# Single edits to a nanobody against a STAS/SEC14 domain protein

The starting design was a nanobody (VHH) modelled against a largely helical face of a STAS/SEC14 domain-containing protein from Verrucomicrobiota.

Target sequence: MPYRISWKPHYVIFQYYGCVTSEDIIESNKQVYGDPRFDDLRWELVNFDQTESVAFRPQDIRLIAFMDKAAAHSNPHITIAFVGKTEVLDEAVKAYDSAGAHPSWQTVHFDSEDEAIKYITQS

Starting nanobody: QLQLVESGGGLVQAGGSMRLSCAASGSISDALMGWHRQAPGKQRELVAAIYYGFTVYDDSVKGRFTISRDNTKNTVYLQMNSLKVEDTAVYYCARLIYVRRQFYDYWGQGTQVTVSS

Co-folded model of the target and the binder:
């Protein structure tokens, strides 16, 4: 599997490996959004540290953002913690953030998973 | 079982206009509605999508194509202006809805658009 989903008491981790496609993102999101634990979830940690390349087009990222807007009608309280250092991932995050006029979900960016987990769990 | 029926395709000269319609057998107001196209030998690609008041367009059609919907008729439209030969493809209507923690994908059968020079 090019990704792994790990549920924790207060957050969920999406870990992506190798060459990550839009289909991988869509499939993994559907797994989390279809899980009963999603209703009370507050944080998603999206980790690209082991990603070698991405195969996204800007319109694919915008479509994923629209799917997240639909899920946000069920749970409007998510913050997405992006983890990764590559310039390509920064452009994808900017495209995601700009895709909707008023997303209920927020995004933050961390350089490492440890920093993200520390931020998520210190509250 | 929800159905999507596309109409309005056909032959048009380059520079011309065409309007595609997609009639749904049920409500579209809470759905992400979209138009996709597949040219010969290519993968299917998103052309335009609409969700409530938000729209997105592929860069190749931006400024020429307009997606819209009429929730009272359960119909989505694609107005295509300044058509190019490169717009030749089968155009598919798609409906994505999130209900009870599940995404459901619905696709029409497609309508051919052929742009001649």
């Amino acid at each position: 599997m090019p990704y792994r989903i790990s549920w924790k008491p207060h957050y969920v981790i999406f870990q992506y490996y190798g060459c990550v496609t839009s289909e991988d993102i869509i499939e993994s999101n559907k797994q989390v959004y279809g899980d009963p634990r999603f209703d009370d979830l507050r944080w998603e940690l999206v980790n690209f540290d082991q990603t070698e390349s991405v195969a996204f087009r800007p319109q694919d990222i915008r479509l994923i953002a629209f799917m997240d807007k639909a899920a946000a009608h069920s749970n409007p309280h998510i913050t997405i913690a992006f983890v990764g250092k590559t310039e390509v991932l920064d452009e994808a995050v900017k495209a995601y953030d700009s895709a909707g006029a008023h997303p209920s979900w927020q995004t933050v960016h961390f350089d490492s998973e440890d920093e993200a987990i520390k931020y998520i769990t210190q509250s | 079982q929800l159905q999507l029926v596309e109409s309005g395709g056909g032959l048009v000269q380059a520079g011309g206009s065409m309007r595609l319609s997609c009639a749904a057998s049920g409500s579209i107001s809470d759905a992400l509605m979209g138009w996709h196209r597949q040219a010969p030998g290519k993968q299917r690609e998103l052309v335009a999508a609409i969700y409530y008041g938000f729209t997105v367009y592929d860069d190749s059609v931006k400024g020429r194509f307009t997606i819209s919907r009429d929730n009272t008729k359960n119909t989505v439209y694609l107005q295509m202006n300044s058509l190019k030969v490169e717009d030749t493809a089968v155009y598919y209507c798609a409906r994505l809805i999130y209900v009870r923690r599940q995404f459901y994908d619905y696709w029409g059968q497609g309508t051919q658009v052929t742009v001649s020079s």

All structures and outcomes here were computed, and none was measured. Residues are numbered sequentially along each chain, not by an antibody scheme.

The nanobody's L32 in CDR1, with A49, F54 and V56 in CDR2, surrounded target F66. Farther along that helix, binder Y51 lay against target K69, A70 and H73, and binder Y52 also touched H73. In CDR3, L96, Y98 and F103 covered a patch that included target Y33 and M67. Salt bridges joined binder E45, R101 and D105 to target R57, D39 and K30, respectively.

## Trial 1: Y52->E

The CDR2 edit Y52->E was computed to be strongly favorable. Tyrosine had only rested against target H73, whereas glutamate formed a hydrogen bond to it. A carboxylate is a good acceptor for a histidine NH, which may explain the gain. This variant became the working design.

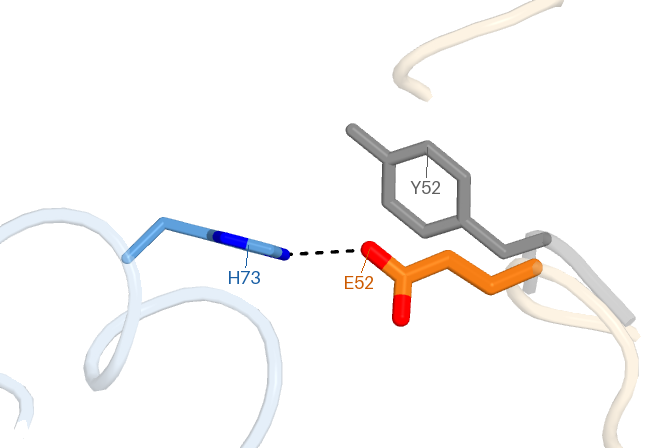
Y52->E beside target H73, with the old side chain in gray, the new one in orange and the target in blue. Dashes in these pictures mark polar contacts in a single prediction; the text counts only contacts that most of the models share.

## Trial 2: V56->I

V56->I, also in CDR2, was computed to be favorable. Isoleucine kept valine's contacts with target R62 and F66 and also reached L63, so its extra carbon probably filled the hydrophobic surface better. CDR3 contacts shifted too, with binder Y98 trading a hydrogen bond to the target Y33 backbone for one to S74. The edit was carried forward.

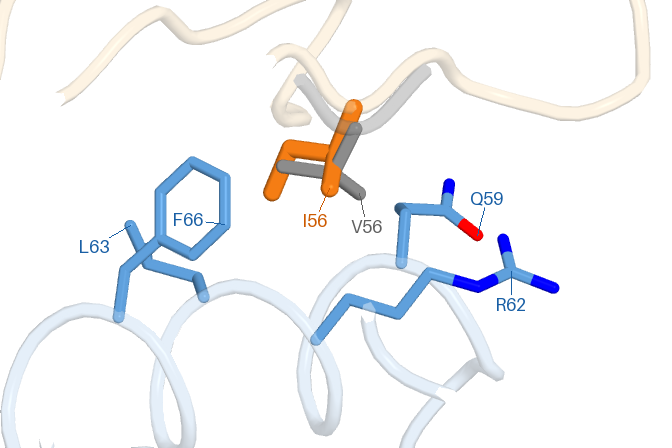
V56->I among target Q59, R62, L63 and F66.

## Trial 3: E52->H

The computed effect of E52->H was strongly unfavorable. In the working design, glutamate both hydrogen-bonded to target H73 and formed a salt bridge with K69. Histidine did neither and only grazed H73. Like tyrosine, it has a ring and lacks a negative charge, apparently a poor match for this site. E52 stayed.

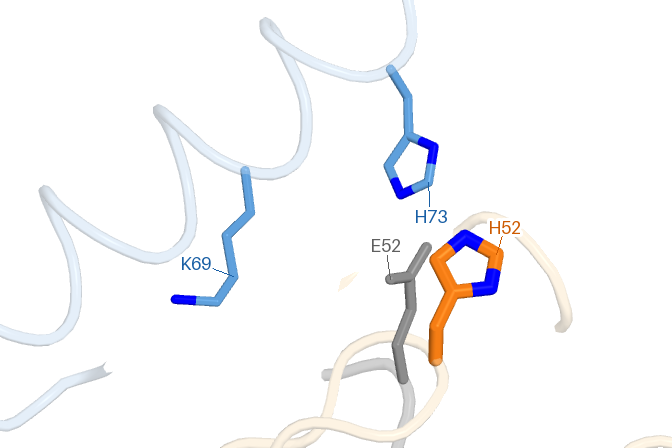
E52->H near target K69 and H73.

## Trial 4: F54->D

In CDR2, F54->D was computed to be neutral. Phenylalanine had touched target F66, K69 and A101; aspartate still met F66 and formed a salt bridge with K69. The charge pair may have offset the lost packing. The working design kept F54.

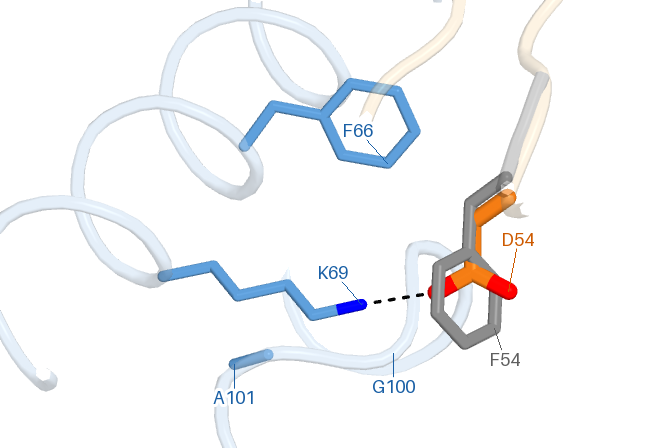
F54->D with target F66, K69, G100 and A101.

## Trial 5: R101->G

R101->G in CDR3 was computed to be strongly unfavorable. Arginine had lain against target Y33 and G34 and paired with D39. The glycine variant could not be placed reliably on the target, so its contacts were unknown. Losing the salt bridge and loosening the loop were both plausible causes. R101 was retained.

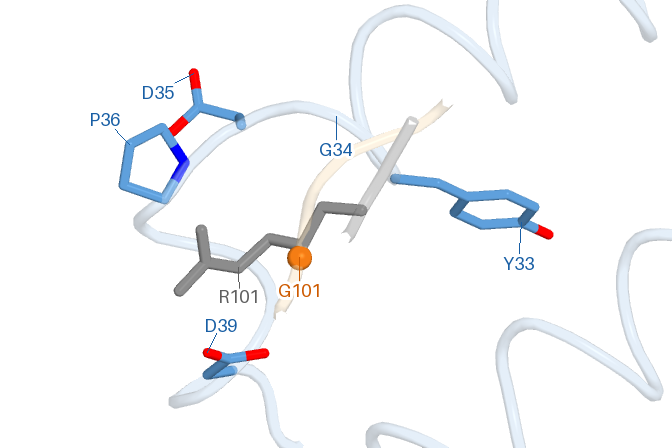
R101->G with target Y33, G34, D35, P36 and D39.

## Trial 6: Y51->K

For Y51->K in CDR2, the computed outcome was unfavorable. Tyrosine had spanned target F66, K69 and A70 and, in the working design, hydrogen-bonded to H73. Lysine kept only the F66 contact, and binder L32 and A49 lost touch with target L63 and F66, respectively. A flexible, charged chain seemed a poor substitute for the broad ring, and the edit was dropped.

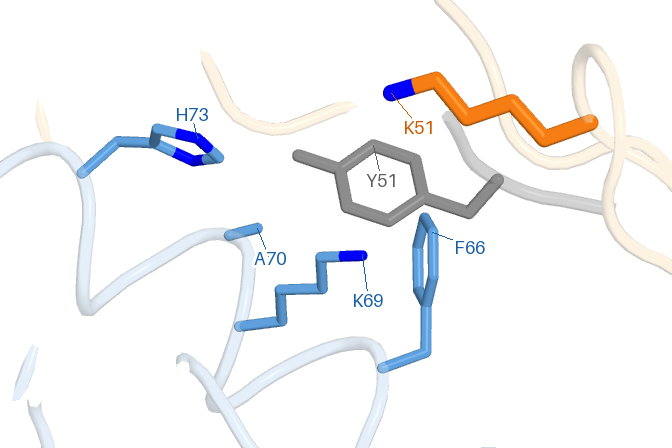
Y51->K beside target F66, K69, A70 and H73.

## Trial 7: Y57->F

Removing a CDR2 hydroxyl with Y57->F made no appreciable computed difference. Tyrosine had only brushed target Q59 and R62. The variant hydrogen-bonded to R62 through its own backbone, which requires no particular side chain. The working design was unchanged.

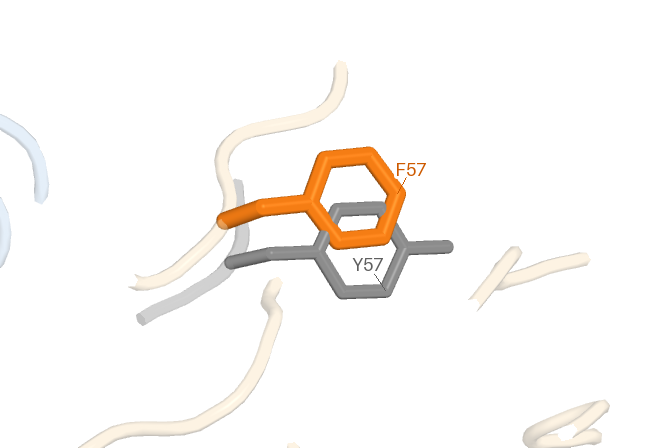
Y57->F, with no target residue near enough to be drawn.

## Trial 8: L32->I

The CDR1 edit L32->I was computed to be favorable. Leucine had contacted target L63 and F66, while isoleucine contacted F66 and M67. The two side chains are isomers, so the gain probably came from shape, with branching nearer the backbone suiting this nonpolar patch. I32 joined E52 and I56 in the working design.

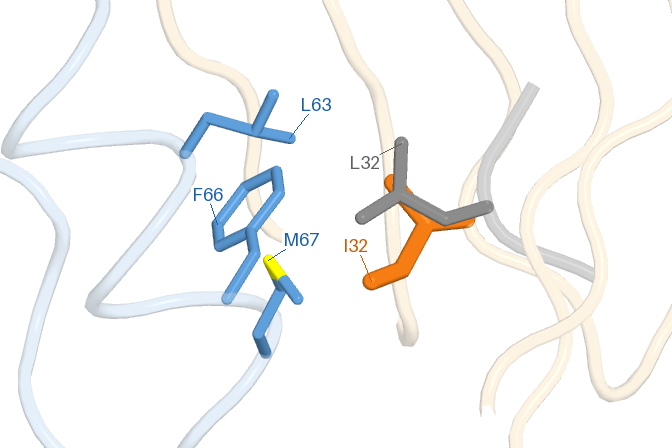
L32->I against target L63, F66 and M67.

## Trial 9: Y57->N

Y57->N was computed to be neutral. Tyrosine by now made the backbone hydrogen bond to target R62 itself, and asparagine preserved it, suggesting that the ring contributed little. Y57 remained.

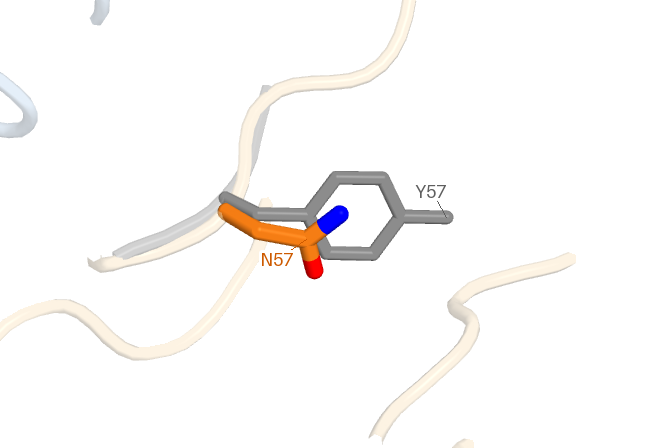
Y57->N, with no target residue within drawing distance.

## Trial 10: D58->Q

At the end of CDR2, D58->Q left the computed outcome about the same. Aspartate had formed a salt bridge with target R57 and a hydrogen bond to target Q59, whereas glutamine merely leaned on Q59. Those polar bonds may have been worth little in competition with water. The edit was not kept.

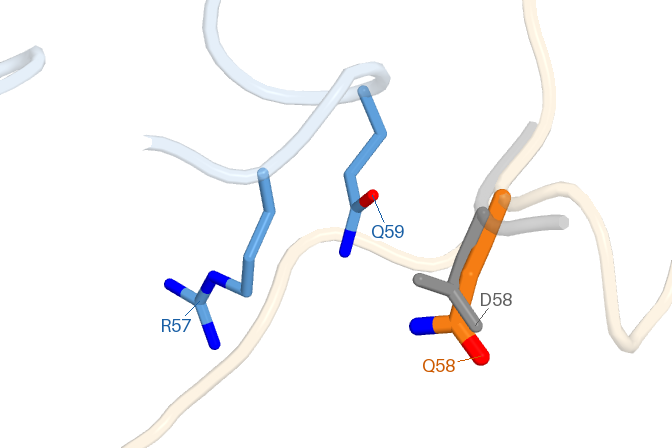
D58->Q near target R57 and Q59.

## Trial 11: Y51->E

Y51->E was computed to be strongly unfavorable. Glutamate still touched target F66 and K69 but gave up tyrosine's contact with A70 and hydrogen bond to H73. Binder E52 also lost its bond to H73, although it gained a salt bridge with target K69. Since lysine had also fared poorly, the missing tyrosine was a likelier cause than the sign of the charge. Y51 stayed.

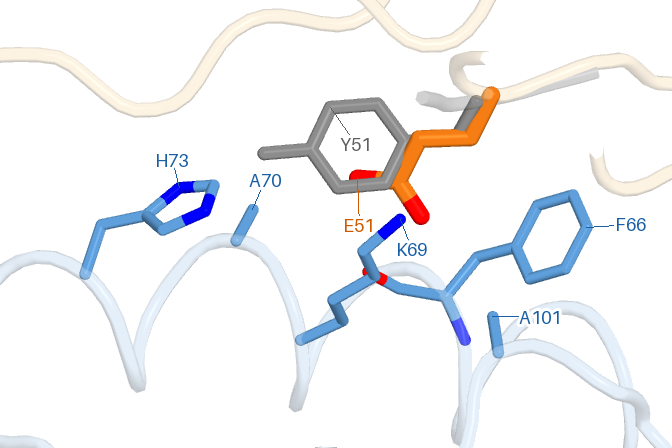
Y51->E with target F66, K69, A70, H73 and A101.

## Trial 12: F54->H

The computed effect of F54->H was neutral. Histidine stayed on target F66, lost the K69 contact and hydrogen-bonded to the target G100 backbone, while binder E52 paired with K69. As with aspartate here, polar contacts seemed to replace packing at little net cost. The working design retained F54.

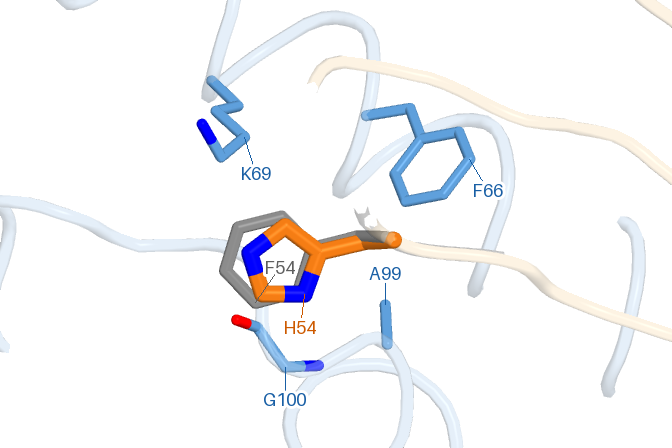
F54->H among target F66, K69, A99 and G100.

## Trial 13: I56->E

I56->E was computed to be unfavorable. Glutamate gained a salt bridge with target R62 and a hydrogen bond to the G100 backbone, but both it and binder L46 lost contact with target L63. The new bonds probably did not repay the cost of putting a charge on a hydrophobic surface. Isoleucine, the only residue tried here that reached L63, was kept.

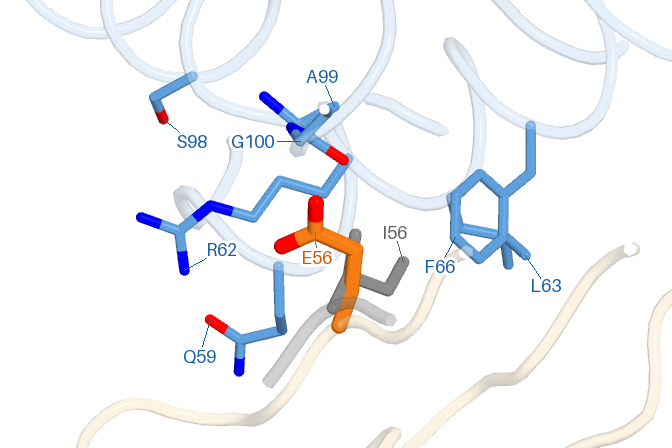
I56->E with target Q59, R62, L63, F66, S98, A99 and G100.

## Trial 14: T55->V

With T55->V in CDR2, the computed outcome was essentially unchanged. Both side chains only skimmed target F66, so exchanging a hydroxyl for a methyl presumably had little to act on. T55 remained.

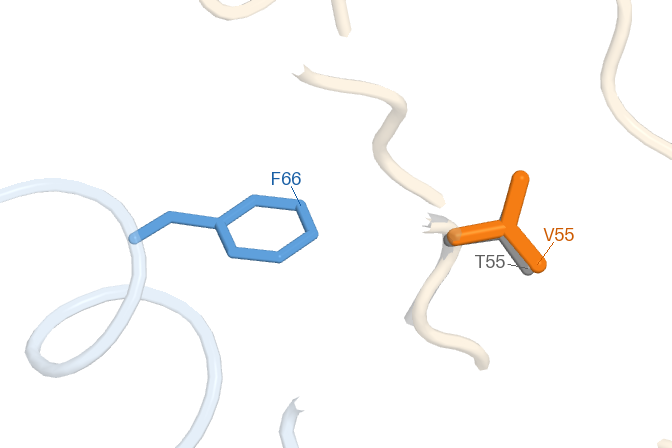
T55->V near target F66.

## Trial 15: D58->N

D58->N was computed to be neutral. Asparagine touched target Q59 but lost the hydrogen bond to it and the salt bridge with target R57. In the binder framework, E45 also lost its bridge to R57, and L46 left target L63. Charge pairing at R57 thus appeared dispensable. The edit was not carried forward.

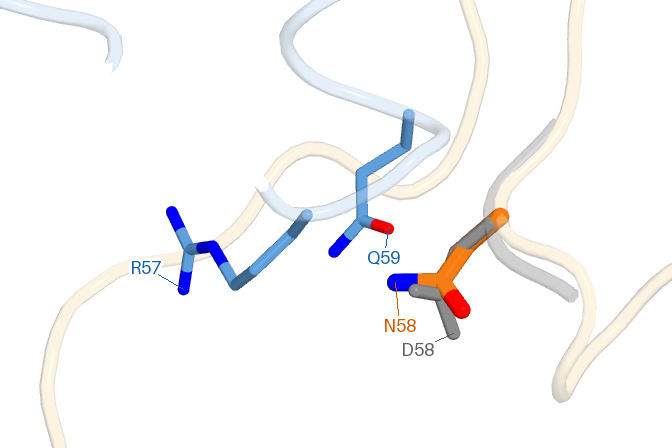
D58->N beside target R57 and Q59.

## Trial 16: Y51->R

The edit Y51->R was computed to be strongly unfavorable. Arginine touched target F66 and K69 but missed A70, and neither it nor binder E52 hydrogen-bonded to target H73. Its positive charge also sat close to K69. Repulsion may have contributed, but glutamate's similarly large penalty pointed to their shared loss of both H73 bonds. Y51 was retained.

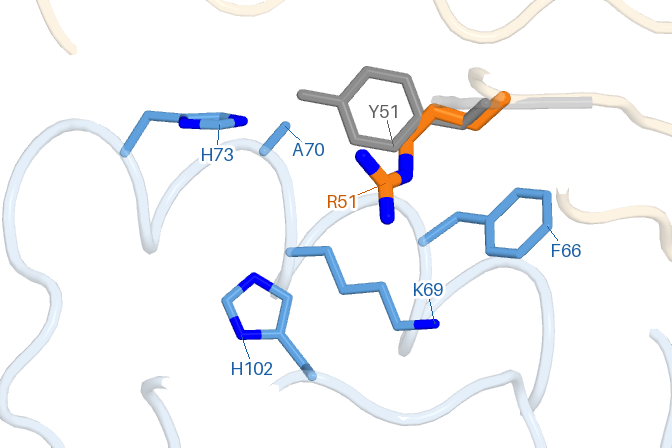
Y51->R with target F66, K69, A70, H73 and H102.

## The resulting design

The best design was that of trial 8, which combined L32->I, Y52->E and V56->I. It was computed to be strongly favorable relative to the start, and its interface was predicted with confidence.

Final nanobody: QLQLVESGGGLVQAGGSMRLSCAASGSISDAIMGWHRQAPGKQRELVAAIYEGFTIYDDSVKGRFTISRDNTKNTVYLQMNSLKVEDTAVYYCARLIYVRRQFYDYWGQGTQVTVSS

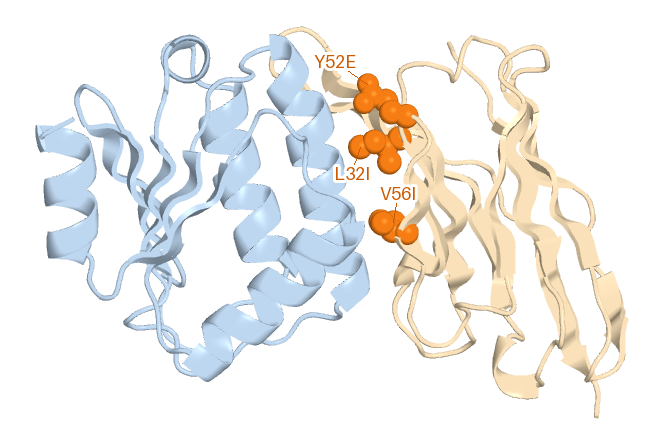
The whole final complex, with the target in pale blue, the binder in pale orange and the side chains that differ from the start as orange spheres.

## What this target wants from a binder

The predictions favored branched hydrophobic side chains against target L63, F66 and M67, with isoleucine the best of those tried at binder positions 32 and 56. Around target H73, they favored tyrosine at binder position 51, which both packed and hydrogen-bonded, beside glutamate at 52. In CDR3, they favored keeping R101 opposite target D39. Binder L96, Y98 and F103 also covered the target but were never varied.

Binder positions 54, 55, 57 and 58 tolerated the edits tried without benefiting from them. The predictions argued against charged residues at 51, histidine or tyrosine at 52, glycine at 101, and glutamate at 56, even though that glutamate added a salt bridge.